# Reshaping a nanobody against a PadR regulator

The starting nanobody covers a largely nonpolar surface on the N-terminal domain-containing protein of an actinomycete PadR transcription regulator: an alanine-rich helix and the valine-bearing stretch after it.

Target: MNAKRITAPLLDVLEVLADAFQRDEEPHGWTIMKAIKRSGPTVYGVLERLEEWGWVVGTWEDLPPDENRPRRRFYRLTPNGRVEAAALLAQRRPAAVVAARRSLPGGAV

Starting nanobody: QVQLQESGGGLVQAGGSLRLSCAASGNSLEIQNLGWYRQAPGKEREFVAAILNGGRTIYADSVKGRFTISRDNAKNTVYLQMNSLKPEDTAVYYCASLLTYYWGQGTQVTVSS

In silico complex, binder last:
């Protein structure tokens, strides 16, 4: 069994999903692509791996029967995915975690 | 709304110990994953340790074996026991909620030679 391969695109996707979780939002694939400026194959490949690992769940849009357009797939972190994303981002992207909160430290002289 | 309040910082001689506390209040989902970061003068804020939902702990390599993070869920308080302190541990230590990005105001730790 090989260890999970953690790539820069995967960390980028996790950052978007973590931010969305904070805002109680569920982005679809295009939103993620736009946010991290990566290709569809790259982003969807990452999302597939994250779903296989049980860190992300995708849910198809429930369109009315008379709607004639492609369904969108919305993504969110699972409870386990939130624990794993917290661990990875704290260790691999500490500057991104700091930057996500714009407040300066209190007590600065 | 989440509030994080650090305490326990101070001046200590090299080789000594301190215990930091972070009292957290707010929505329980938003304080499930808590951690400590530190910022030394002239340096970027860096990760120190975290305690995650379910009790899993994570440490930066520079503190592993010397620092221990723990949590009292009844008090919503996280502790950082810092042993074998070195001058390079001197920094402002910040408590943070991971993924939800709330920060405390920080507590100063100064380790003298």
């Amino acid at each position: 069994m090989n260890a999970k391969r953690i790539t820069a695109p995967l960390l980028d996707v996790l950052e978007v999903l973590a931010d969305a979780f904070q805002r109680d939002e569920e982005p679809h694939g295009w939103t993620i692509m736009k946010a991290i400026k990566r290709s569809g194959p790259t982003v969807y490949g990452v999302l597939e791996r994250l779903e296989e690992w049980g860190w992300v769940v995708g849910t198809w849009e429930d369109l009315p029967p008379d709607e004639n357009r492609p369904r969108r797939r919305f993504y969110r972190l699972t409870p386990n995915g939130r624990v794993e994303a917290a661990a990875l981002l704290a260790q691999r992207r500490p500057a991104a975690v700091v930057a996500a909160r714009r407040s300066l430290p209190g007590g600065a002289v | 709304q989440v509030q994080l309040q650090e305490s326990g910082g101070g001046l200590v001689q090299a080789g000594g110990s301190l215990r930091l506390s972070c009292a957290a209040s707010g929505n329980s989902l938003e304080i499930q994953n808590l951690g400590w970061y530190r910022q030394a003068p002239g340096k970027e804020r860096e990760f120190v340790a975290a305690i995650l939902n379910g009790g899993r702990t994570i440490y930066a390599d520079s503190v592993k074996g010397r620092f221990t993070i723990s949590r009292d869920n009844a008090k919503n308080t996280v502790y950082l026991q810092m042993n074998s302190l070195k001058p390079e541990d001197t920094a402002v230590y910040y408590c943070a909620s991971l993924l939800t990005y709330y920060w405390g105001q920080g507590t100063q730790v100064t380790v003298s030679s």

Numbering runs sequentially along each chain, without an antibody scheme. All structures and binding effects here are computed, and none is measured in a laboratory.

## Step 1: L52V, L98S, Y101W

Q: Should these replacements be avoided?

A: Yes, predicted binding drops sharply. Originally, binder Leu52 in CDR2 touches target Val83 and Ala87. In CDR3, Leu98 covers target Ala86 and Ala90, while Tyr101 meets target Val97, Ala100 and Arg101. The variant has no reliable pose, perhaps because the smaller side chains leave gaps.

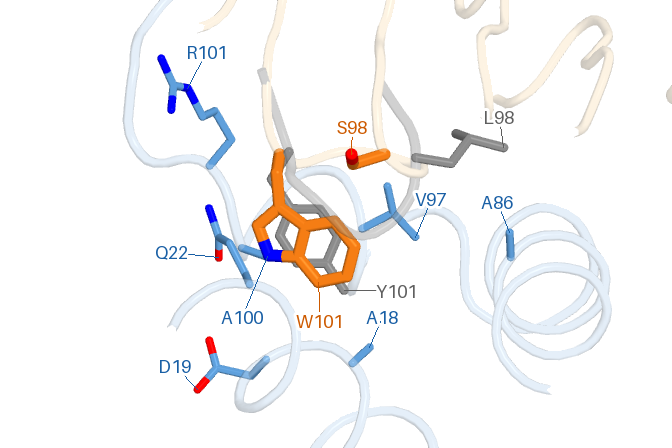
Y101W and L98S overlaid on the earlier pose near target Ala86, Val97 and Arg101, with old side chains gray, new ones orange and target residues blue. Only one of the repeated predictions is pictured each time, with dashes for its possible hydrogen bonds; the discussion ignores those that don't recur across predictions.

## Step 2: L98S, Y101R, Y102W

Q: Is this trio expected to enhance or reduce affinity?

A: It is expected to reduce it greatly. Serine again replaces a nonpolar contact, and both CDR3 tyrosines that lie against target Arg101 change. No dependable pose remains to separate their effects.

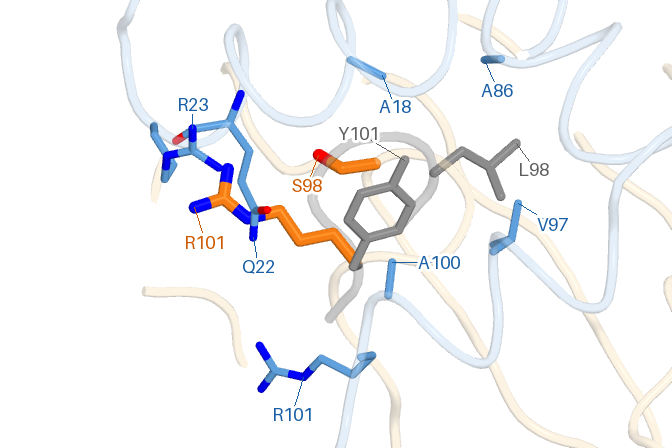
Y101R and L98S overlaid on the earlier pose near target Ala86, Val97 and Arg101.

## Step 3: R56F, I58V, L98H

Q: Do these replacements reduce binding?

A: Yes, predicted binding falls steeply. Phenylalanine cannot reproduce the salt bridge from CDR2 Arg56 to target Glu84, valine shortens Ile58 beside target Ala87 and Gln91, and histidine makes binder position 98 more polar. Any could explain why the pose becomes uncertain.

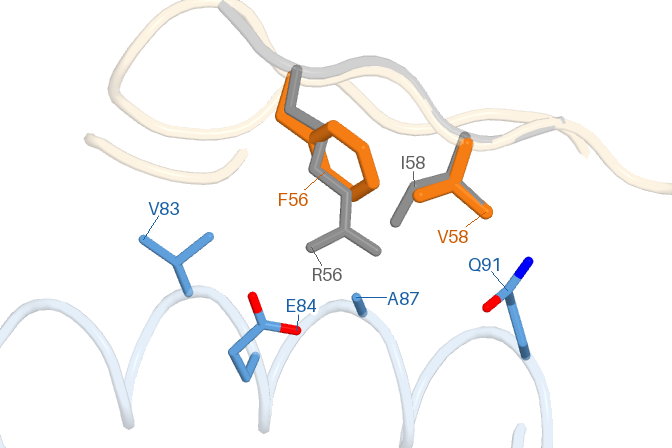
I58V and R56F overlaid on the earlier pose near target Glu84, Ala87 and Gln91.

## Step 4: T100A

Q: Should T100A be avoided?

A: Here, yes: modelled binding drops. CDR3 Thr100 only grazes target Phe21 and Gln22, so its contacts hardly explain why alanine leaves the pose unresolved.

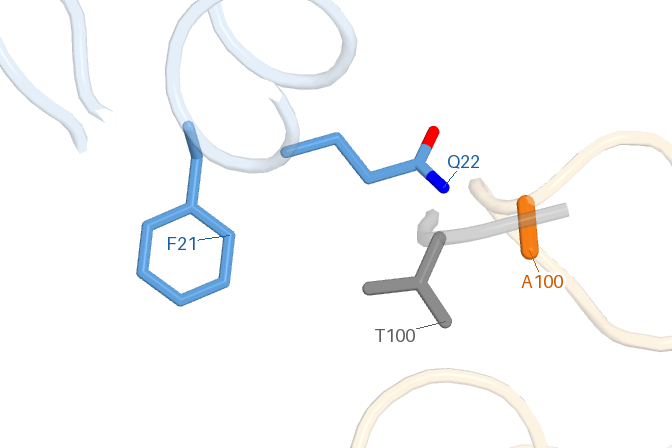
T100A beside target Phe21 and Gln22.

## Step 5: L99G, T100R, Y101F

Q: Is this set expected to raise or lower affinity?

A: It is expected to lower it greatly, with no trustworthy pose. Glycine removes the CDR3 Leu99 side chain from target Arg82, Ala85 and Ala86 and may loosen the loop. Alongside it, binder position 100 gains a charge and position 101 loses a hydroxyl.

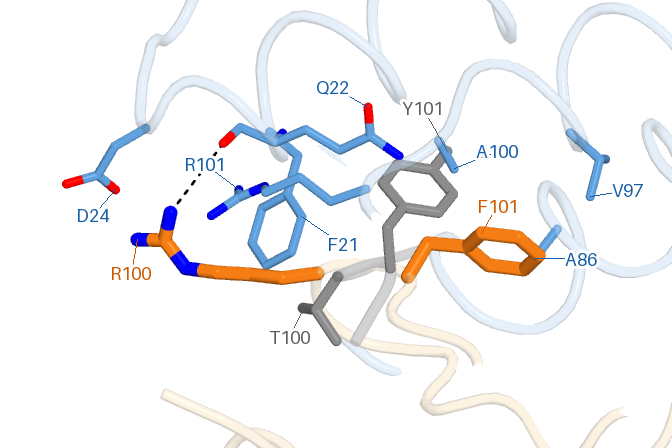
Y101F and T100R near target Phe21, Gln22 and Arg101.

## Step 6: I58H

Q: Does I58H reduce binding?

A: Yes, the predicted loss is large, and placement becomes uncertain. Binder Ile58 rests against target Ala87 and Gln91, where a flat, polar ring probably fits poorly.

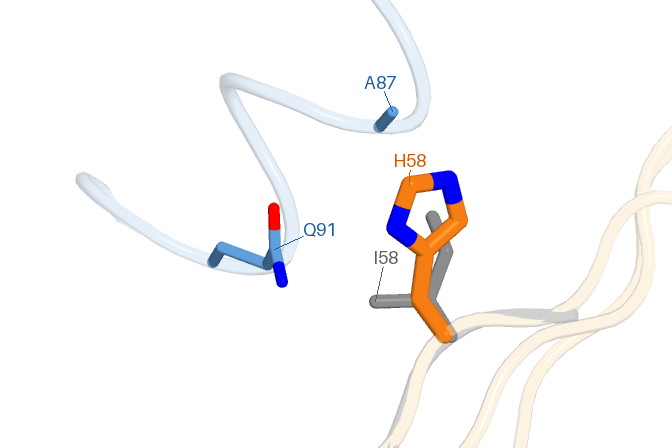
I58H overlaid on the earlier pose near target Ala87 and Gln91.

## Step 7: R56K, T100Y, Y102M

Q: Should this combination be avoided?

A: Yes, computed binding drops sharply, without a reliable pose. Lysine keeps the charge facing target Glu84 but offers fewer hydrogen bonds. The binder also gains a ring near target Phe21 and loses one beside target Arg101, so the cause is unclear.

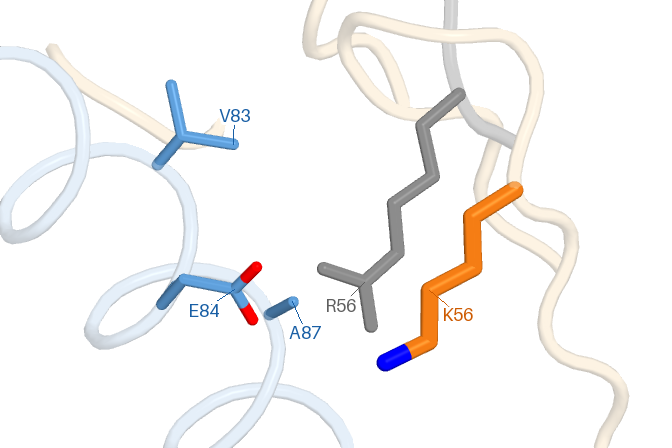
R56K near target Val83, Glu84 and Ala87.

## Step 8: L98I, L99H, Y102S

Q: Are these replacements expected to enhance or reduce affinity?

A: They are expected to reduce it. Both binder leucines over target Ala86 change, one in branching and one in polarity, and serine removes the ring beside target Arg101. Poorer packing is plausible, though the pose is unsettled.

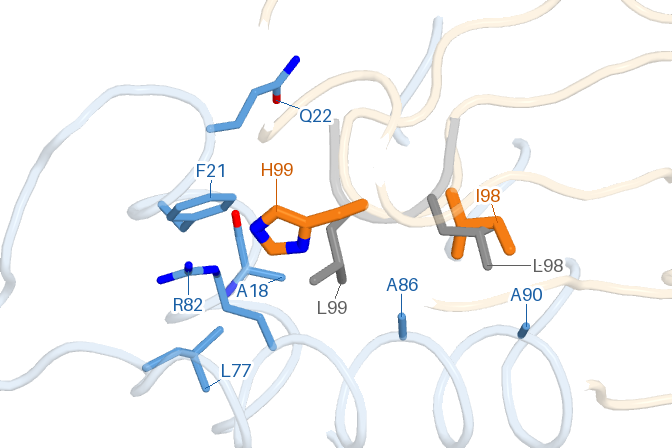
L99H and L98I overlaid on the earlier pose near target Arg82, Ala86 and Ala90.

## Step 9: L99K

Q: Does L99K reduce binding?

A: Yes, in the prediction, and no clear pose emerges. Lysine brings positive charge to a site lined by two target alanines and Arg82, which probably suits leucine better.

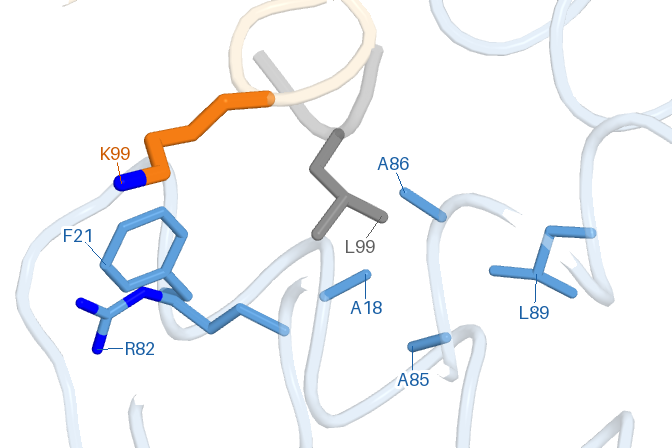
L99K overlaid on the earlier pose near target Arg82, Ala85 and Ala86.

## Step 10: Y59I, L98R, L99F

Q: Should these replacements be avoided?

A: Yes, predicted binding drops steeply. CDR2 Tyr59 only brushes target Gln91, so charge and bulk replacing the two leucines are likelier causes, although no firm pose confirms this.

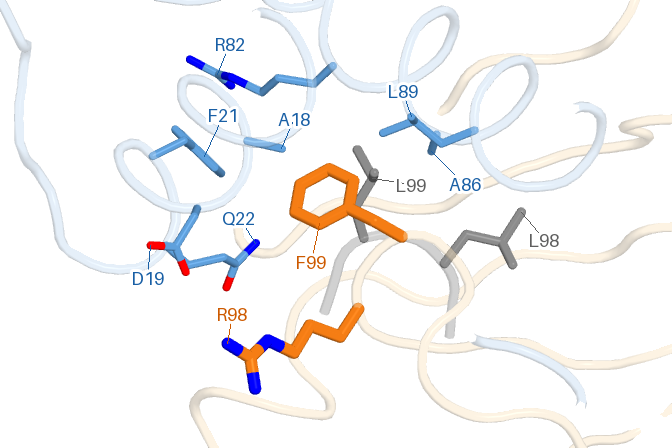
L99F and L98R near target Phe21, Arg82 and Ala86.

## Step 11: Q32K, N53E, Y101R

Q: Is this trio expected to enhance or reduce affinity?

A: It is expected to enhance it greatly, becoming the best design so far. Binder Arg101 keeps the tyrosine's contact with target Val97, gives up Ala100 and Arg101, and forms salt bridges with target Glu15 and Asp19. CDR1 Lys32 loses a faint contact with target Arg82, while CDR2 Glu53, like the asparagine, skims target Val83. The pose shifts, bringing binder Tyr37, Phe47 and Leu99 against target Ala90, Gln91 and Phe21, respectively.

Charge pairing is the likeliest explanation, but it is not isolated, and Y101R does not rescue its companions in step 2.

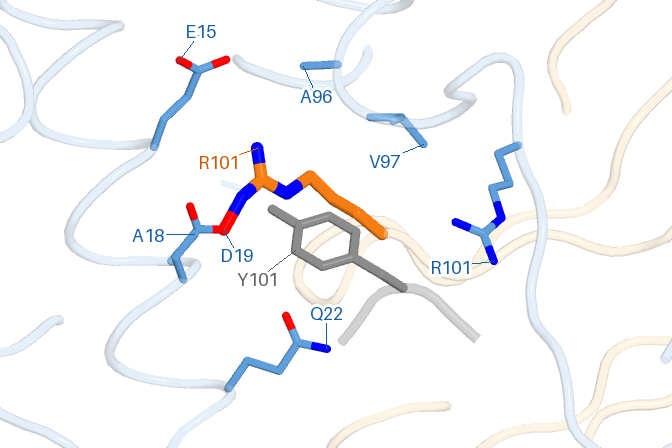
Y101R near target Glu15, Asp19 and Val97.

## Step 12: S28I

Q: Does S28I reduce binding?

A: No, predicted binding increases, and this becomes the best design so far. Neither residue at this CDR1 position steadily touches the target. Binder Leu99 regains target Ala85, lost in step 11, so the effect may be indirect.

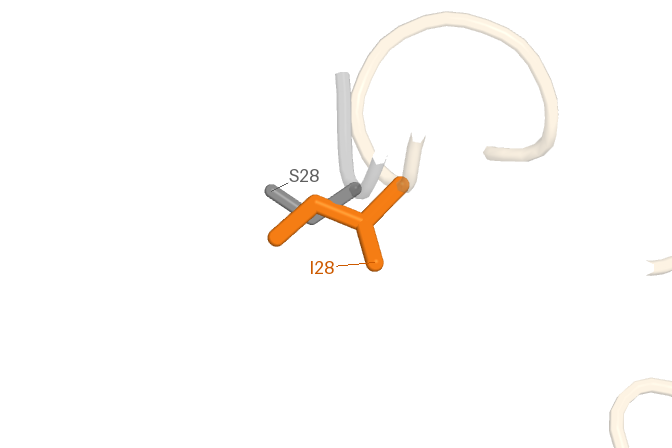
S28I, with no target residue close enough to draw.

## Step 13: E30R, E53Q, L99F

Q: Should this set be avoided?

A: Yes, modelled binding drops sharply and the pose becomes unreliable. Binder Glu30 has no steady contact and Glu53 very little. Leu99 nestles among target Ala18, Phe21, Arg82, Ala85 and Ala86, where phenylalanine may be too large.

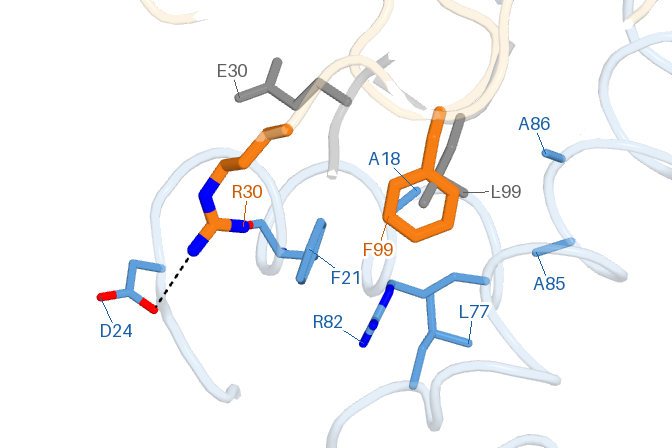
L99F and E30R near target Phe21, Asp24 and Arg82.

## Step 14: T100A

Q: Is T100A now expected to raise or lower affinity?

A: It is expected to lower it greatly. Binder Thr100 now presses on target Phe21 and Gln22, whereas alanine just grazes Gln22. The pose shifts, and binder Leu29 and Leu99 lose target Phe21 and Ala85, respectively, suggesting that threonine steadies this edge.

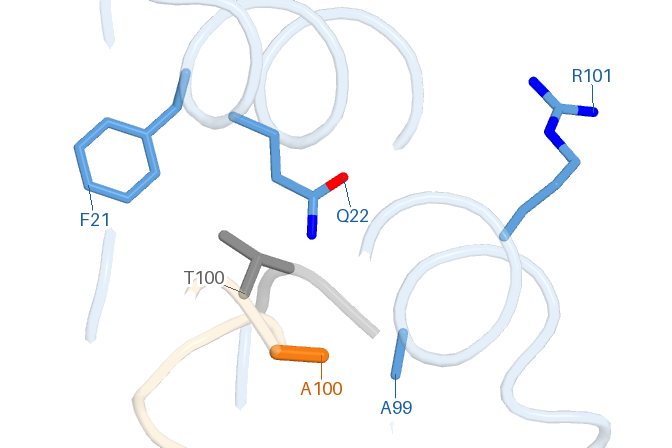
T100A near target Phe21 and Gln22.

## Step 15: Y102V

Q: Does Y102V reduce binding?

A: Yes, computed binding weakens. Both side chains only brush target Gln22, and binder Arg101 even gains contact with target Val98, so the contacts leave the loss unexplained.

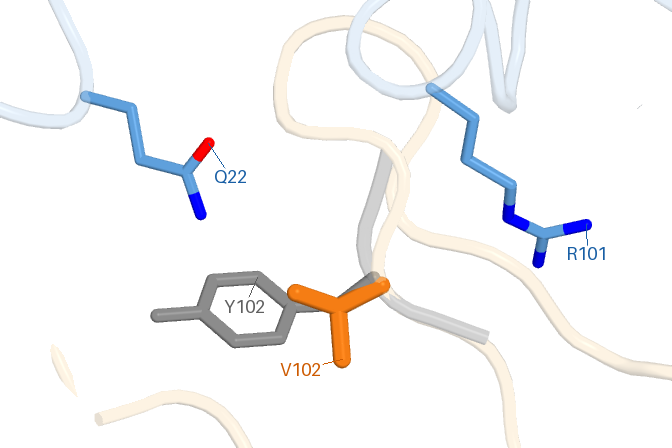
Y102V near target Gln22 and Arg101.

## Step 16: L98Q

Q: Should L98Q be avoided?

A: Yes, predicted binding falls steeply, with no dependable pose. A polar amide is probably a poor substitute for leucine against the methyl groups of target Ala86 and Ala90.

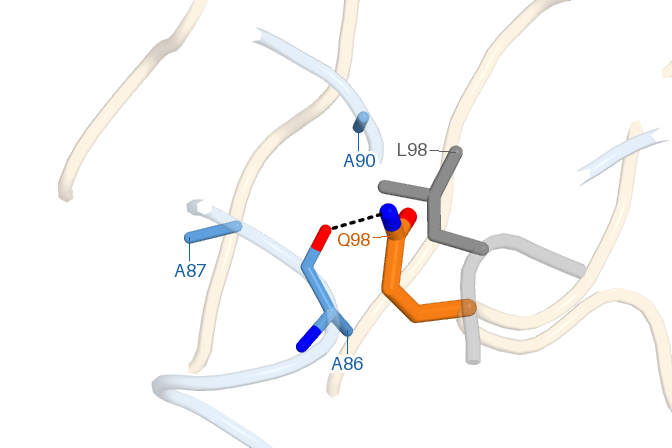
L98Q near target Ala86, Ala87 and Ala90.

## Step 17: E30N, T100A, Y102V

Q: Is this combination expected to enhance or reduce affinity?

A: It is expected to enhance it, giving the best design so far. CDR1 Asn30 hydrogen-bonds to target Gln22, where glutamate had no steady contact. Binder Ala100 only grazes Gln22, while Val102 now reaches target Ala100. Binder Tyr37 and Arg101 gain hydrogen bonds to the target backbone at Ala90 and Val98, although Leu99 loses its alanine contacts.

T100A and Y102V each hurt alone, so the gain may come from Asn30 or from the three acting together.

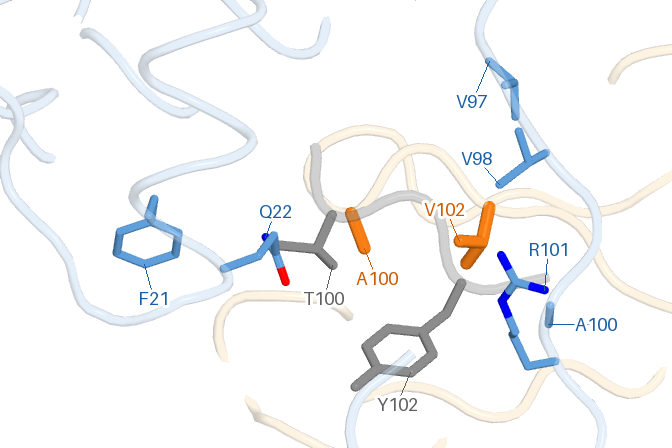
Y102V and T100A near target Phe21, Gln22 and Ala100.

## Step 18: L29K, L52T, R56K

Q: Do these replacements reduce binding?

A: Yes, the predicted loss is large and the pose uncertain. Polar residues replace binder Leu29 on target Phe21 and Leu52 on Val83 and Ala87, plausibly weakening both nonpolar contacts. Lysine may also pair less well with target Glu84.

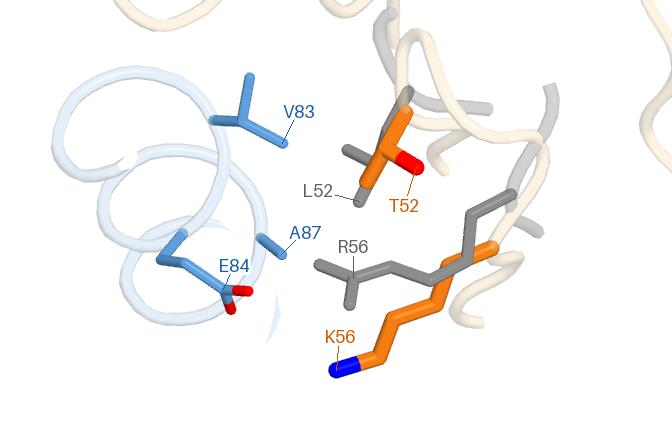
L52T and R56K near target Val83, Glu84 and Ala87.

## Step 19: I58V, L98I, R101N

Q: Should this trio be avoided?

A: Yes, modelled binding drops sharply. Binder Val58 and Ile98 keep their predecessors' partners, but Asn101 loses the salt bridges to target Glu15 and Asp19, merely skimming Ala95 and Ala100. The pose shifts and binder Asn30 loses its hydrogen bond. A new salt bridge from binder Glu53 to target Arg82 does not compensate, and the missing arginine is the likeliest cause.

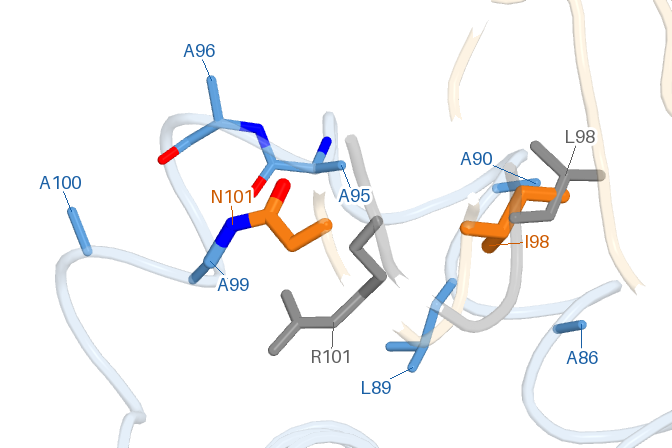
R101N and L98I near target Ala86, Ala90 and Ala100.

## The resulting design

The overall best comes from step 17 and carries S28I, E30N, Q32K, N53E, T100A, Y101R and Y102V. It is predicted to bind far better than the start, with a confidently modelled interface.

Final nanobody: QVQLQESGGGLVQAGGSLRLSCAASGNILNIKNLGWYRQAPGKEREFVAAILEGGRTIYADSVKGRFTISRDNAKNTVYLQMNSLKPEDTAVYYCASLLARVWGQGTQVTVSS

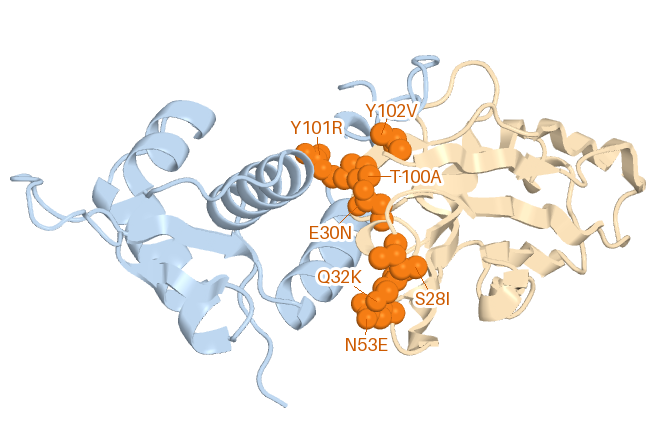
The final complex, with the target pale blue, the binder pale orange and changed side chains as orange spheres.

## What this target wants

The predictions favor nonpolar side chains along the target helix: binder Leu52 on Val83 and Ala87, Ile58 on Gln91, and Leu98 on Ala86 and Ala90, with Leu29 and Leu99 covering target Phe21. Framework Tyr37, Phe47 and Trp103 extend the interface from target Ala90 to Ala100, though they are never varied.

Around this core, the favored polar partners are binder Arg101 for target Glu15 and Asp19, Arg56 for Glu84, and Asn30 for Gln22, each inferred from combined replacements. Binder Ile28 helps without a steady contact.

The predictions argue against polar or charged residues at binder positions 58, 98 and 99, against giving up either arginine, and against making T100A or Y102V alone.